Tuning a nanobody against a Bacillales group-specific protein

The starting design is a nanobody that rests all three of its binding loops, the CDRs, against a patch of strands and neighboring loops on a group-specific protein from Bacillales. Every structure and binding effect described here is computed, and would take experiments to confirm.

The target sequence, which may be one domain of the protein: MATWTFSLMITNATDRELEVFHKERTWGIWNTEDIEGKEPMNVPPNTTIQALGIKASTGPNGYECSCSWRDKVPPGEKSYGTISLSLDVPQKSQNRAECLADHQFHIDSWEKLPEKGHNFVRSIIVTNKNS

The starting nanobody: QVQLVETGGGLVQPGGSLRLSCTASGFTGNFYIMNWVRQAPGKGLEWLSLIFSWNGATSYADSVKGRFTISRDNAKNTLYLQMNSLQPDDTAVYFCARGRGYNPLDPLLYLDHWGQGTQVTVSS

Predicted starting complex, target first:
């Protein structure tokens, strides 16, 4: 029985680590790096990794979560901002997903989820607008 | 268990071409980065190229850019390295390797599975 999954690859094209700042799993199981239970990861500077994975708790079932990353700020400096994912892939109703950046961060390559379907891979590039 | 097996190495004259293959098995995830790396006699490891499994994007070391081409056949689960305009300095053992991430300042950092390597010798 196939399990429905979502994976987010993040390329952190900035000079600061992206740290998980907030995470919430409303439905489903974390599955980062295809490891059951593995929570979303920090993303080192200049690094591409799978930062978040989530799967249905059983077979073809829904999943729902949110996660935010914030830069690790050096002493005396200001934050670049926050990157946020909000994701709802229900069993029967429409999919909803948002991936947003604020302040100095910019997200490239985010593609909206289609209304139907349950298995997704997304890849984003995070940049600093001043770079 | 993840296994990577390289084939296609051999002896070639300067200016010649070779195509290396890497057959992968035992992968349990859908998101990985395939790499070619070489080790010349008495030297350290040199990262050459990668391809992302999820979108097919590639990157190359400056030393091989324009001469080497990485590609893959998803149906055969096989990675390729087409090497053209080979020179004696390309003589090395060539490895394929799987990674869970990539950092261009240390491209070997996230490599977690390696093949046995295949010898390429460029000699007149």
């Amino acid at each position: 029985m196939a399990t429905w999954t979502f994976s987010l690859m993040i390329t952190n094209a900035t000079d600061r680590e992206l740290e998980v700042f907030h995470k919430e799993r409303t439905w489903g199981i974390w599955n980062t790096e295809d490891i059951e239970g593995k929570e979303p990861m920090n993303v080192p500077p200049n690094t591409t990794i799978q930062a978040l994975g989530i799967k249905a708790s059983t077979g073809p079932n829904g999943y729902e979560c949110s996660c935010s990353w914030r830069d690790k700020v050096p002493p005396g400096e200001k934050s670049y901002g926050t990157i946020s994912l909000s994701l709802d892939v229900p069993q029967k109703s429409q999919n909803r997903a948002e991936c947003l950046a604020d302040h100095q961060f910019h997200i490239d390559s985010w593609e909206k989820l289609p209304e139907k379907g349950h298995n997704f891979v997304r890849s984003i590039i995070v940049t600093n607008k001043n770079s | 268990q993840v296994q990577l097996v390289e084939t296609g190495g051999g002896l070639v004259q300067p200016g010649g071409s070779l195509r290396l293959s890497c057959t992968a098995s035992g992968f349990t995830g859908n998101f990985y980065i395939m790499n070619w790396v070489r080790q010349a006699p008495g030297k350290g490891l040199e990262w050459l190229s990668l391809i992302f499994s999820w979108n097919g994007a590639t990157s190359y070391a400056d030393s091989v850019k324009g001469r080497f081409t990485i590609s893959r056949d998803n149906a055969k689960n096989t990675l390729y390295l087409q090497m053209n305009s080979l020179q004696p300095d390309d003589t090395a053992v060539y490895f394929c390797a799987r990674g869970r991430g990539y950092n261009p300042l240390d491209p070997l950092l996230y490599l977690d599975h390696w093949g046995q390597g295949t010898q390429v010798t460029v000699s007149s």

Residues are numbered sequentially along each chain, with no antibody scheme applied. In CDR1, Phe31 lies against the target's Ser7, Met9 and Val121. In CDR2, Phe52 and Trp54 both lean on target Thr48, and Trp54 also covers target Met9 and hydrogen bonds to target Ser123. In CDR3, Arg100 forms a salt bridge with target Glu33, and Tyr102 pairs backbone to backbone with target Thr48. The binder's Asn103 hydrogen bonds to target Thr47, which binder Tyr110 also touches. Each variant is made from the best design so far, called the parent, and is compared with it.

What does N103H do in CDR3? Predicted binding is weaker. The histidine gives up the hydrogen bond to target Thr47, bonding instead to the backbone of target Pro45 and resting against target Asn46. In this setting, the new contacts apparently do not repay the loss of the old one.

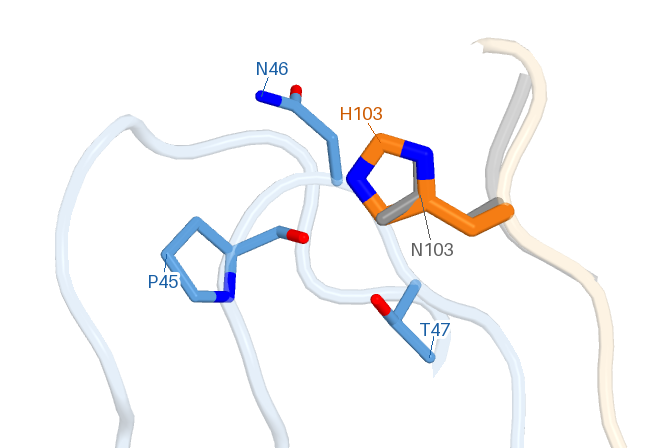
N103H, with the old side chain in gray, the new one in orange, and target Pro45, Asn46 and Thr47 in blue. Throughout, dashed lines are the polar contacts of just the one model drawn; the text goes by what most predictions agree on, which may be fewer bonds.

How does W54F/N103L fare? It is strongly disfavored by the calculation, which finds no reliable placement for the nanobody. Neither new side chain can hydrogen bond as the old ones do to target Ser123 and Thr47, and phenylalanine offers target Met9 and Thr48 a smaller ring. Either mutation could be responsible.

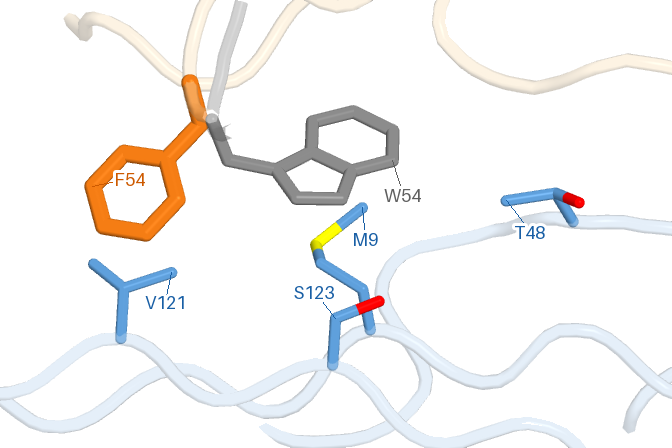
W54F laid onto the parent's pose, with target Met9, Thr48, Val121 and Ser123.

What happens with G101Y/P104L, both in CDR3? Predicted affinity rises, and this variant becomes the parent. The original glycine and proline only graze the target. Tyr101 now lies against target Glu33 and Ile49 and hydrogen bonds to the glutamate, while Leu104 rests on target Asn46 and forms a backbone-to-backbone hydrogen bond with it.

Tyrosine suits a spot where a hydrophobic residue sits near an acid, and replacing proline frees a backbone NH for bonding, so both mutations plausibly help. Elsewhere, binder Phe31 extends its contact to target Asp34 and Gln50, and binder Tyr102 settles against target Thr48 as binder Phe52 leaves it.

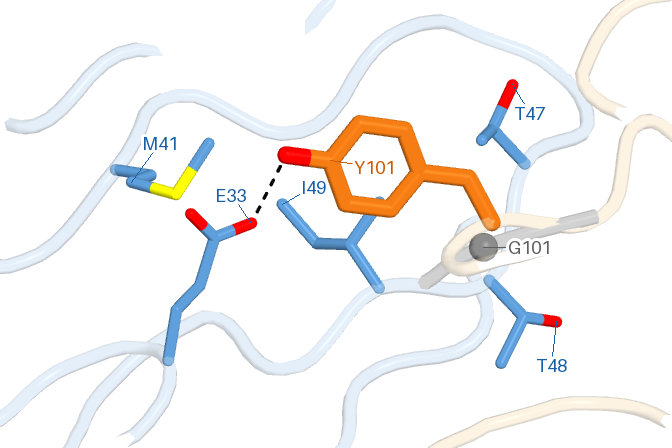
G101Y among target Glu33, Met41, Thr47, Thr48 and Ile49.

What about N55P in CDR2? Predicted binding is far weaker, with no dependable bound arrangement. Binder Asn55 has no steady contact with the target, so lost contacts do not explain this. One possibility is that it helps shape the loop that presents neighboring Trp54.

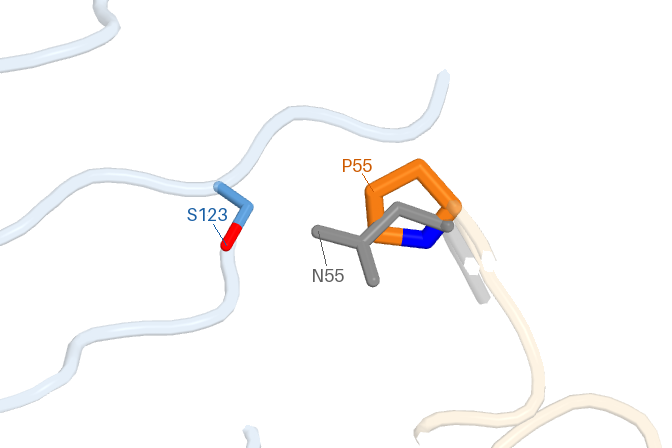
N55P laid onto the parent's pose, with target Ser123.

Where does Y101Q/L105S take the design? Predicted affinity falls sharply. Gln101 still touches target Ile49 but no longer engages target Glu33, and binder Arg100 loses its salt bridge to that same acid. Ser105 hardly reaches target Asn46, which the leucine lies against. CDR3 thus loosens in two places, and their effects cannot be separated.

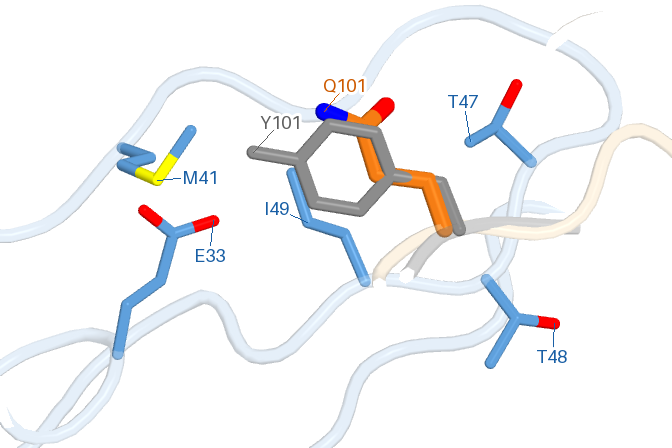
Y101Q with target Glu33, Met41, Thr47, Thr48 and Ile49.

What is the effect of N55T/Y101I? The pair is predicted to be highly deleterious, and the nanobody's position becomes uncertain. Isoleucine has no hydroxyl to offer target Glu33, and a branched threonine may strain CDR2, though this variant alone cannot apportion the blame.

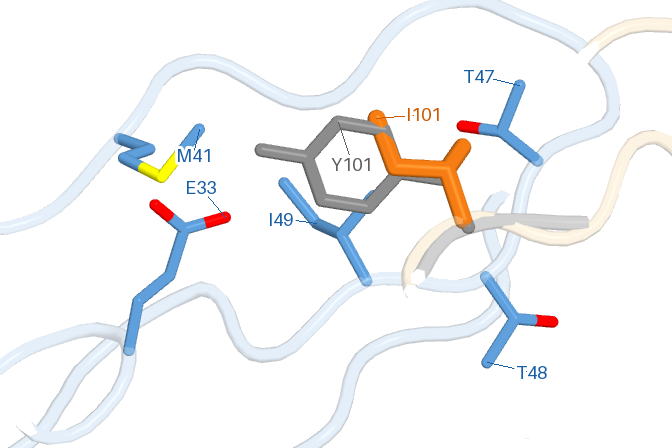
Y101I from N55T/Y101I, with target Glu33, Met41, Thr47, Thr48 and Ile49.

Does L104A change anything? It is predicted to be about neutral, and the parent keeps its leucine. Alanine loses the side-chain contact with target Asn46 but preserves the backbone hydrogen bond, and binder Asn103 picks up a bond to the backbone of target Pro45. This suggests that the main chain matters more here than leucine's bulk.

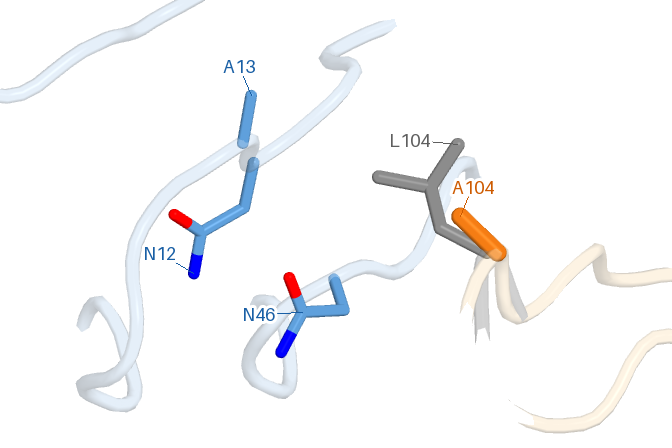
L104A beside target Asn12, Ala13 and Asn46.

What does Y101I do on its own? Predicted binding is weaker. Isoleucine fits against target Thr47 and Ile49 but abandons target Glu33. The binder also loses the Arg100 salt bridge and the Asn103 bond to target Thr47, while its Leu104 gains contact with target Thr11. Hydrophobic contact alone seems a poor substitute for tyrosine's ring and hydroxyl. The drop is smaller than with N55T/Y101I, implying that N55T adds harm of its own.

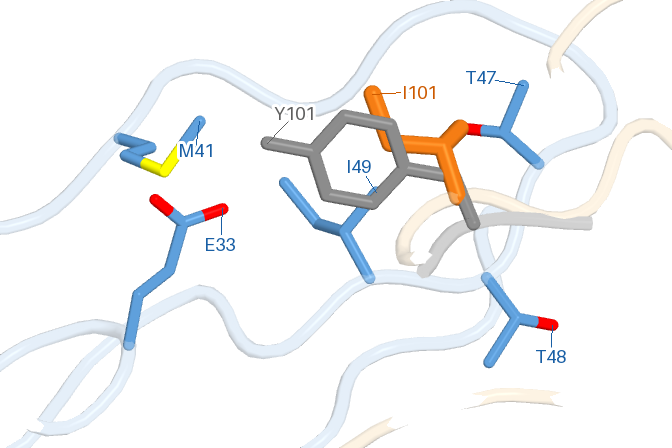
Y101I alone, with target Glu33, Met41, Thr47, Thr48 and Ile49.

How does the design respond to N103S/Y110G? Predicted affinity falls steeply, and no clear docking emerges. Serine may be too short to keep asparagine's bond to target Thr47. Binder Tyr110 only brushes target Pro44 and Thr47 in this parent, but swapping it for flexible glycine could deprive CDR3 of internal support.

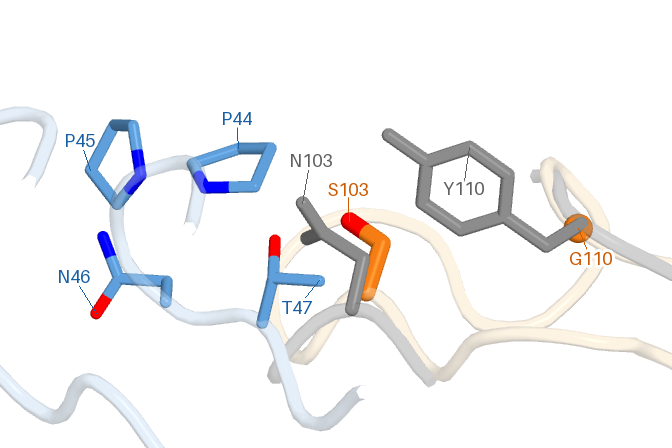
N103S/Y110G alongside target Pro44, Pro45, Asn46 and Thr47.

What comes of N55I? The calculation strongly disfavors it and cannot place the nanobody with confidence. Proline, threonine and isoleucine at this position have now all accompanied large losses. Asparagine readily adopts turn conformations that these residues resist, so a role in the shape of CDR2 is a reasonable inference.

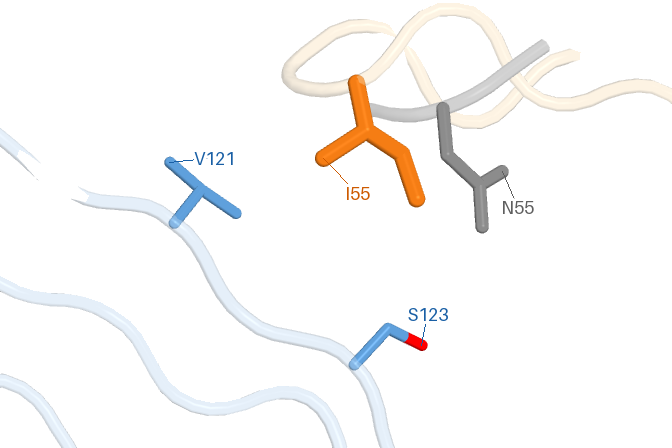
N55I with target Val121 and Ser123.

And Y102T/L105Y in CDR3? Predicted binding is essentially unchanged, so the parent stays. Thr102 retains the backbone pairing with target Thr48, although the ring's contact is gone, and Tyr105 takes over leucine's place against target Asn46. Both positions look tolerant, unless a loss at one is masking a gain at the other.

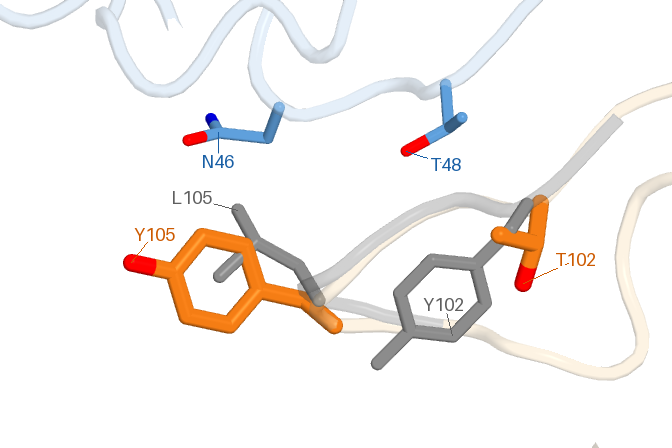
Y102T/L105Y next to target Asn46 and Thr48.

What does F31L/Y102W bring? Predicted binding is much weaker. Trp102 keeps both the backbone bond and the side-chain contact with target Thr48. Leu31, however, only skims target Ser7, Met9, Asp34 and Gln50 and misses Val121, all of which phenylalanine covers. Binder Asn30 also loses a backbone hydrogen bond to target Asp34, and binder Arg100 its salt bridge. The contacts point toward F31L, though it is not tested alone.

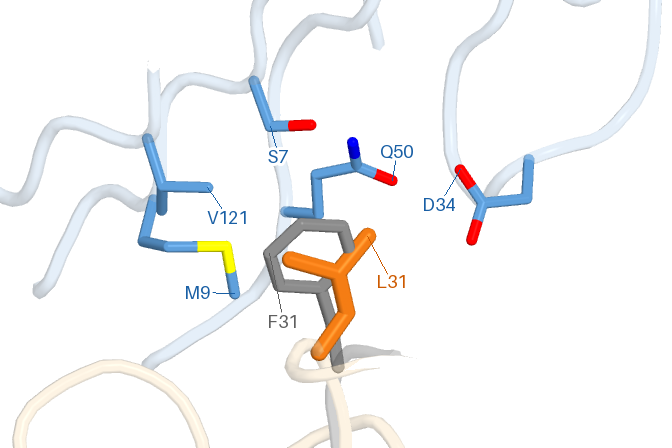
F31L with target Ser7, Met9, Asp34, Gln50 and Val121.

How does F31I/N55L compare with the parent? It is predicted to be severely deleterious, leaving no trustworthy model of the complex. The variant removes the flat ring from the patch around target Met9 and also replaces the binder's sensitive Asn55. Either change might be enough.

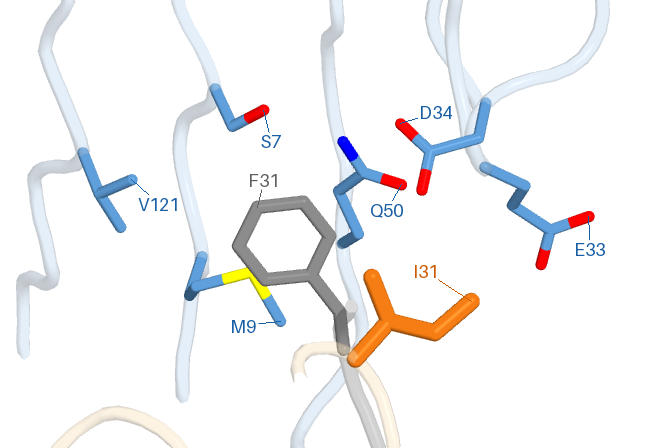
F31I laid onto the parent's pose, with target Ser7, Met9, Glu33, Asp34, Gln50 and Val121.

What happens with N30R in CDR1? Predicted binding is stronger, making this the new parent. Where asparagine offers only a backbone hydrogen bond to target Asp34, arginine lies along that residue, forms a salt bridge with it, and hydrogen bonds to target Thr5 and Ser7. A long, positive side chain appears well matched to an acid with hydroxyl groups nearby.

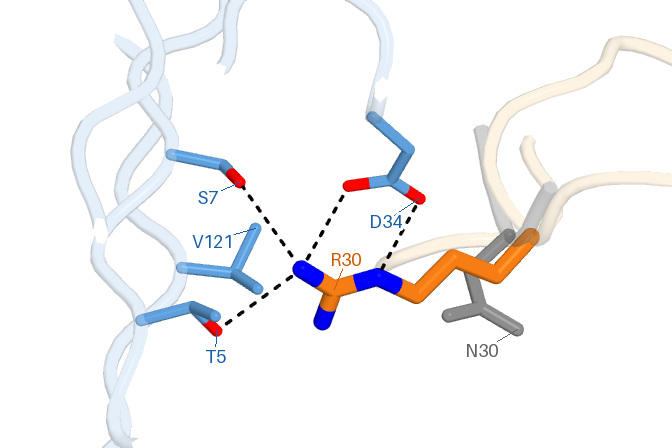
N30R with target Thr5, Ser7, Asp34 and Val121.

What is the result of W54F/Y101T? Predicted affinity falls a long way, and the binding orientation is unresolved. In the parent, Trp54 covers target Met9, Thr48 and Val121, while Tyr101 spans target Glu33 and Ile49. Shrinking both probably leaves too little contact. W54F has appeared in two large losses, but always with another mutation.

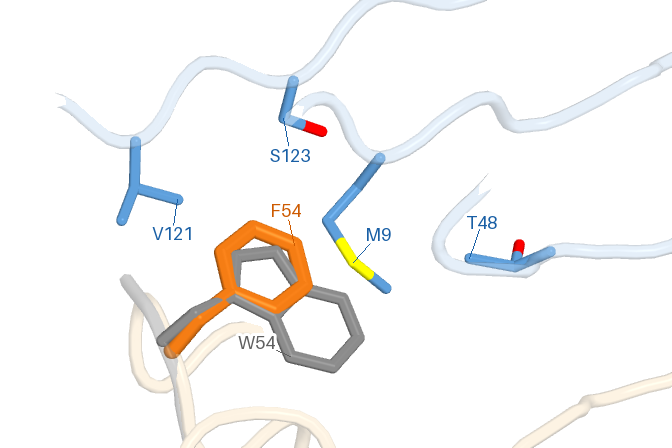
W54F from W54F/Y101T, with target Met9, Thr48, Val121 and Ser123.

How does R100L/N103H turn out? It is favored by the calculation, and both mutations are kept. Leu100 gives up the salt bridge to target Glu33 and makes no steady contact of its own. His103 trades the hydrogen bond to target Thr47 for contact with target Asn46, and binder Arg30 gains a backbone hydrogen bond to target Asp34.

These contacts do not readily explain the gain. Since N103H alone is disfavored in the starting design, either R100L supplies the benefit or histidine works differently in the remodeled loop. The Arg100 salt bridge, lost in several poorer variants, is evidently dispensable here.

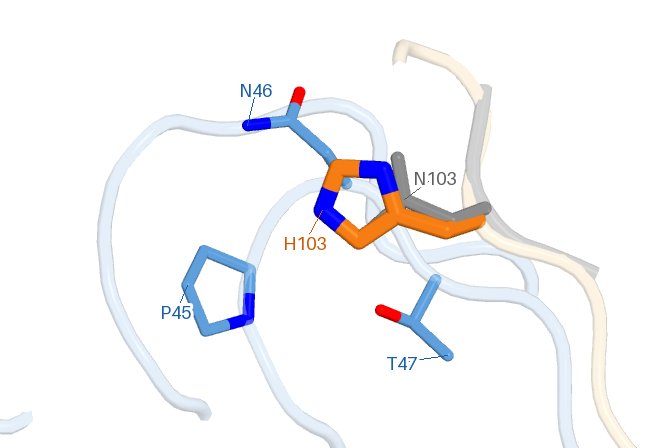
N103H from R100L/N103H, with target Pro45, Asn46 and Thr47.

What does F31E/L104F do? Predicted binding is far weaker, and the nanobody has no well-defined seat. Glutamate replaces a ring with a negative charge near target Asp34 and the hydrophobic Met9 and Val121, a likely mismatch. Phenylalanine may also crowd the space where binder Leu104 meets target Thr11, Asn46 and Thr47.

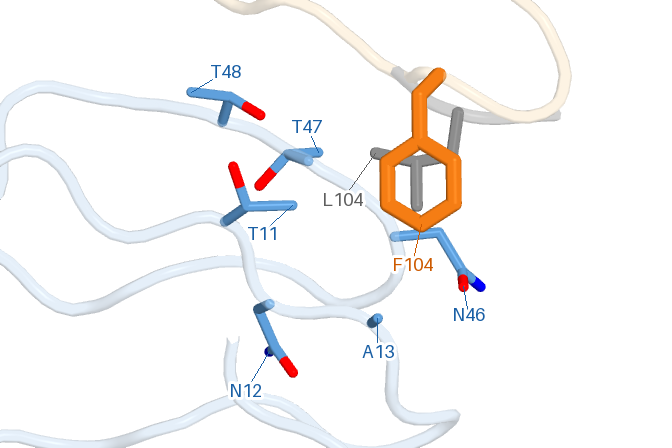
L104F with target Thr11, Asn12, Ala13, Asn46, Thr47 and Thr48.

The best design overall carries N30R/R100L/G101Y/N103H/P104L. Its predicted binding is far stronger than that of the starting nanobody, and its interface is modeled with confidence.

Its sequence: QVQLVETGGGLVQPGGSLRLSCTASGFTGRFYIMNWVRQAPGKGLEWLSLIFSWNGATSYADSVKGRFTISRDNAKNTLYLQMNSLQPDDTAVYFCARGLYYHLLDPLLYLDHWGQGTQVTVSS

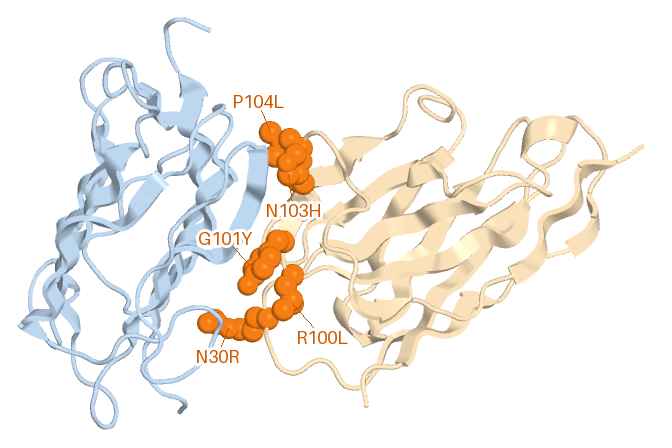
The final complex, with the target in pale blue, the binder in pale orange, and side chains that differ from the start as orange spheres.

On this target, the predictions favor aromatic rings over the exposed strands. Binder Phe31 covers target Ser7, Met9, Gln50 and Val121 along with the loop residue Asp34, and binder Trp54 covers target Met9 and Thr48. At the target's acidic loop, they favor an arginine at binder position 30 to pair with Asp34, and a tyrosine at binder position 101 to bond with Glu33 while resting on target Ile49.

CDR3 also holds on through its main chain, with positions 102 and 104 hydrogen bonding to the backbone of target Thr48 and Asn46. Smaller side chains appear acceptable there while those bonds survive. Leucine or tyrosine at binder position 105 can lie against target Asn46, as can histidine at 103, whose value may depend on its neighbors.

The calculations argue against replacing the binder's rings at 31, 54 and 101, or putting an acid at 31, although most of that evidence comes from paired mutations. They also favor leaving binder Asn55 alone: it makes no steady contact with the target, yet every variant that replaces it is predicted to bind far more weakly.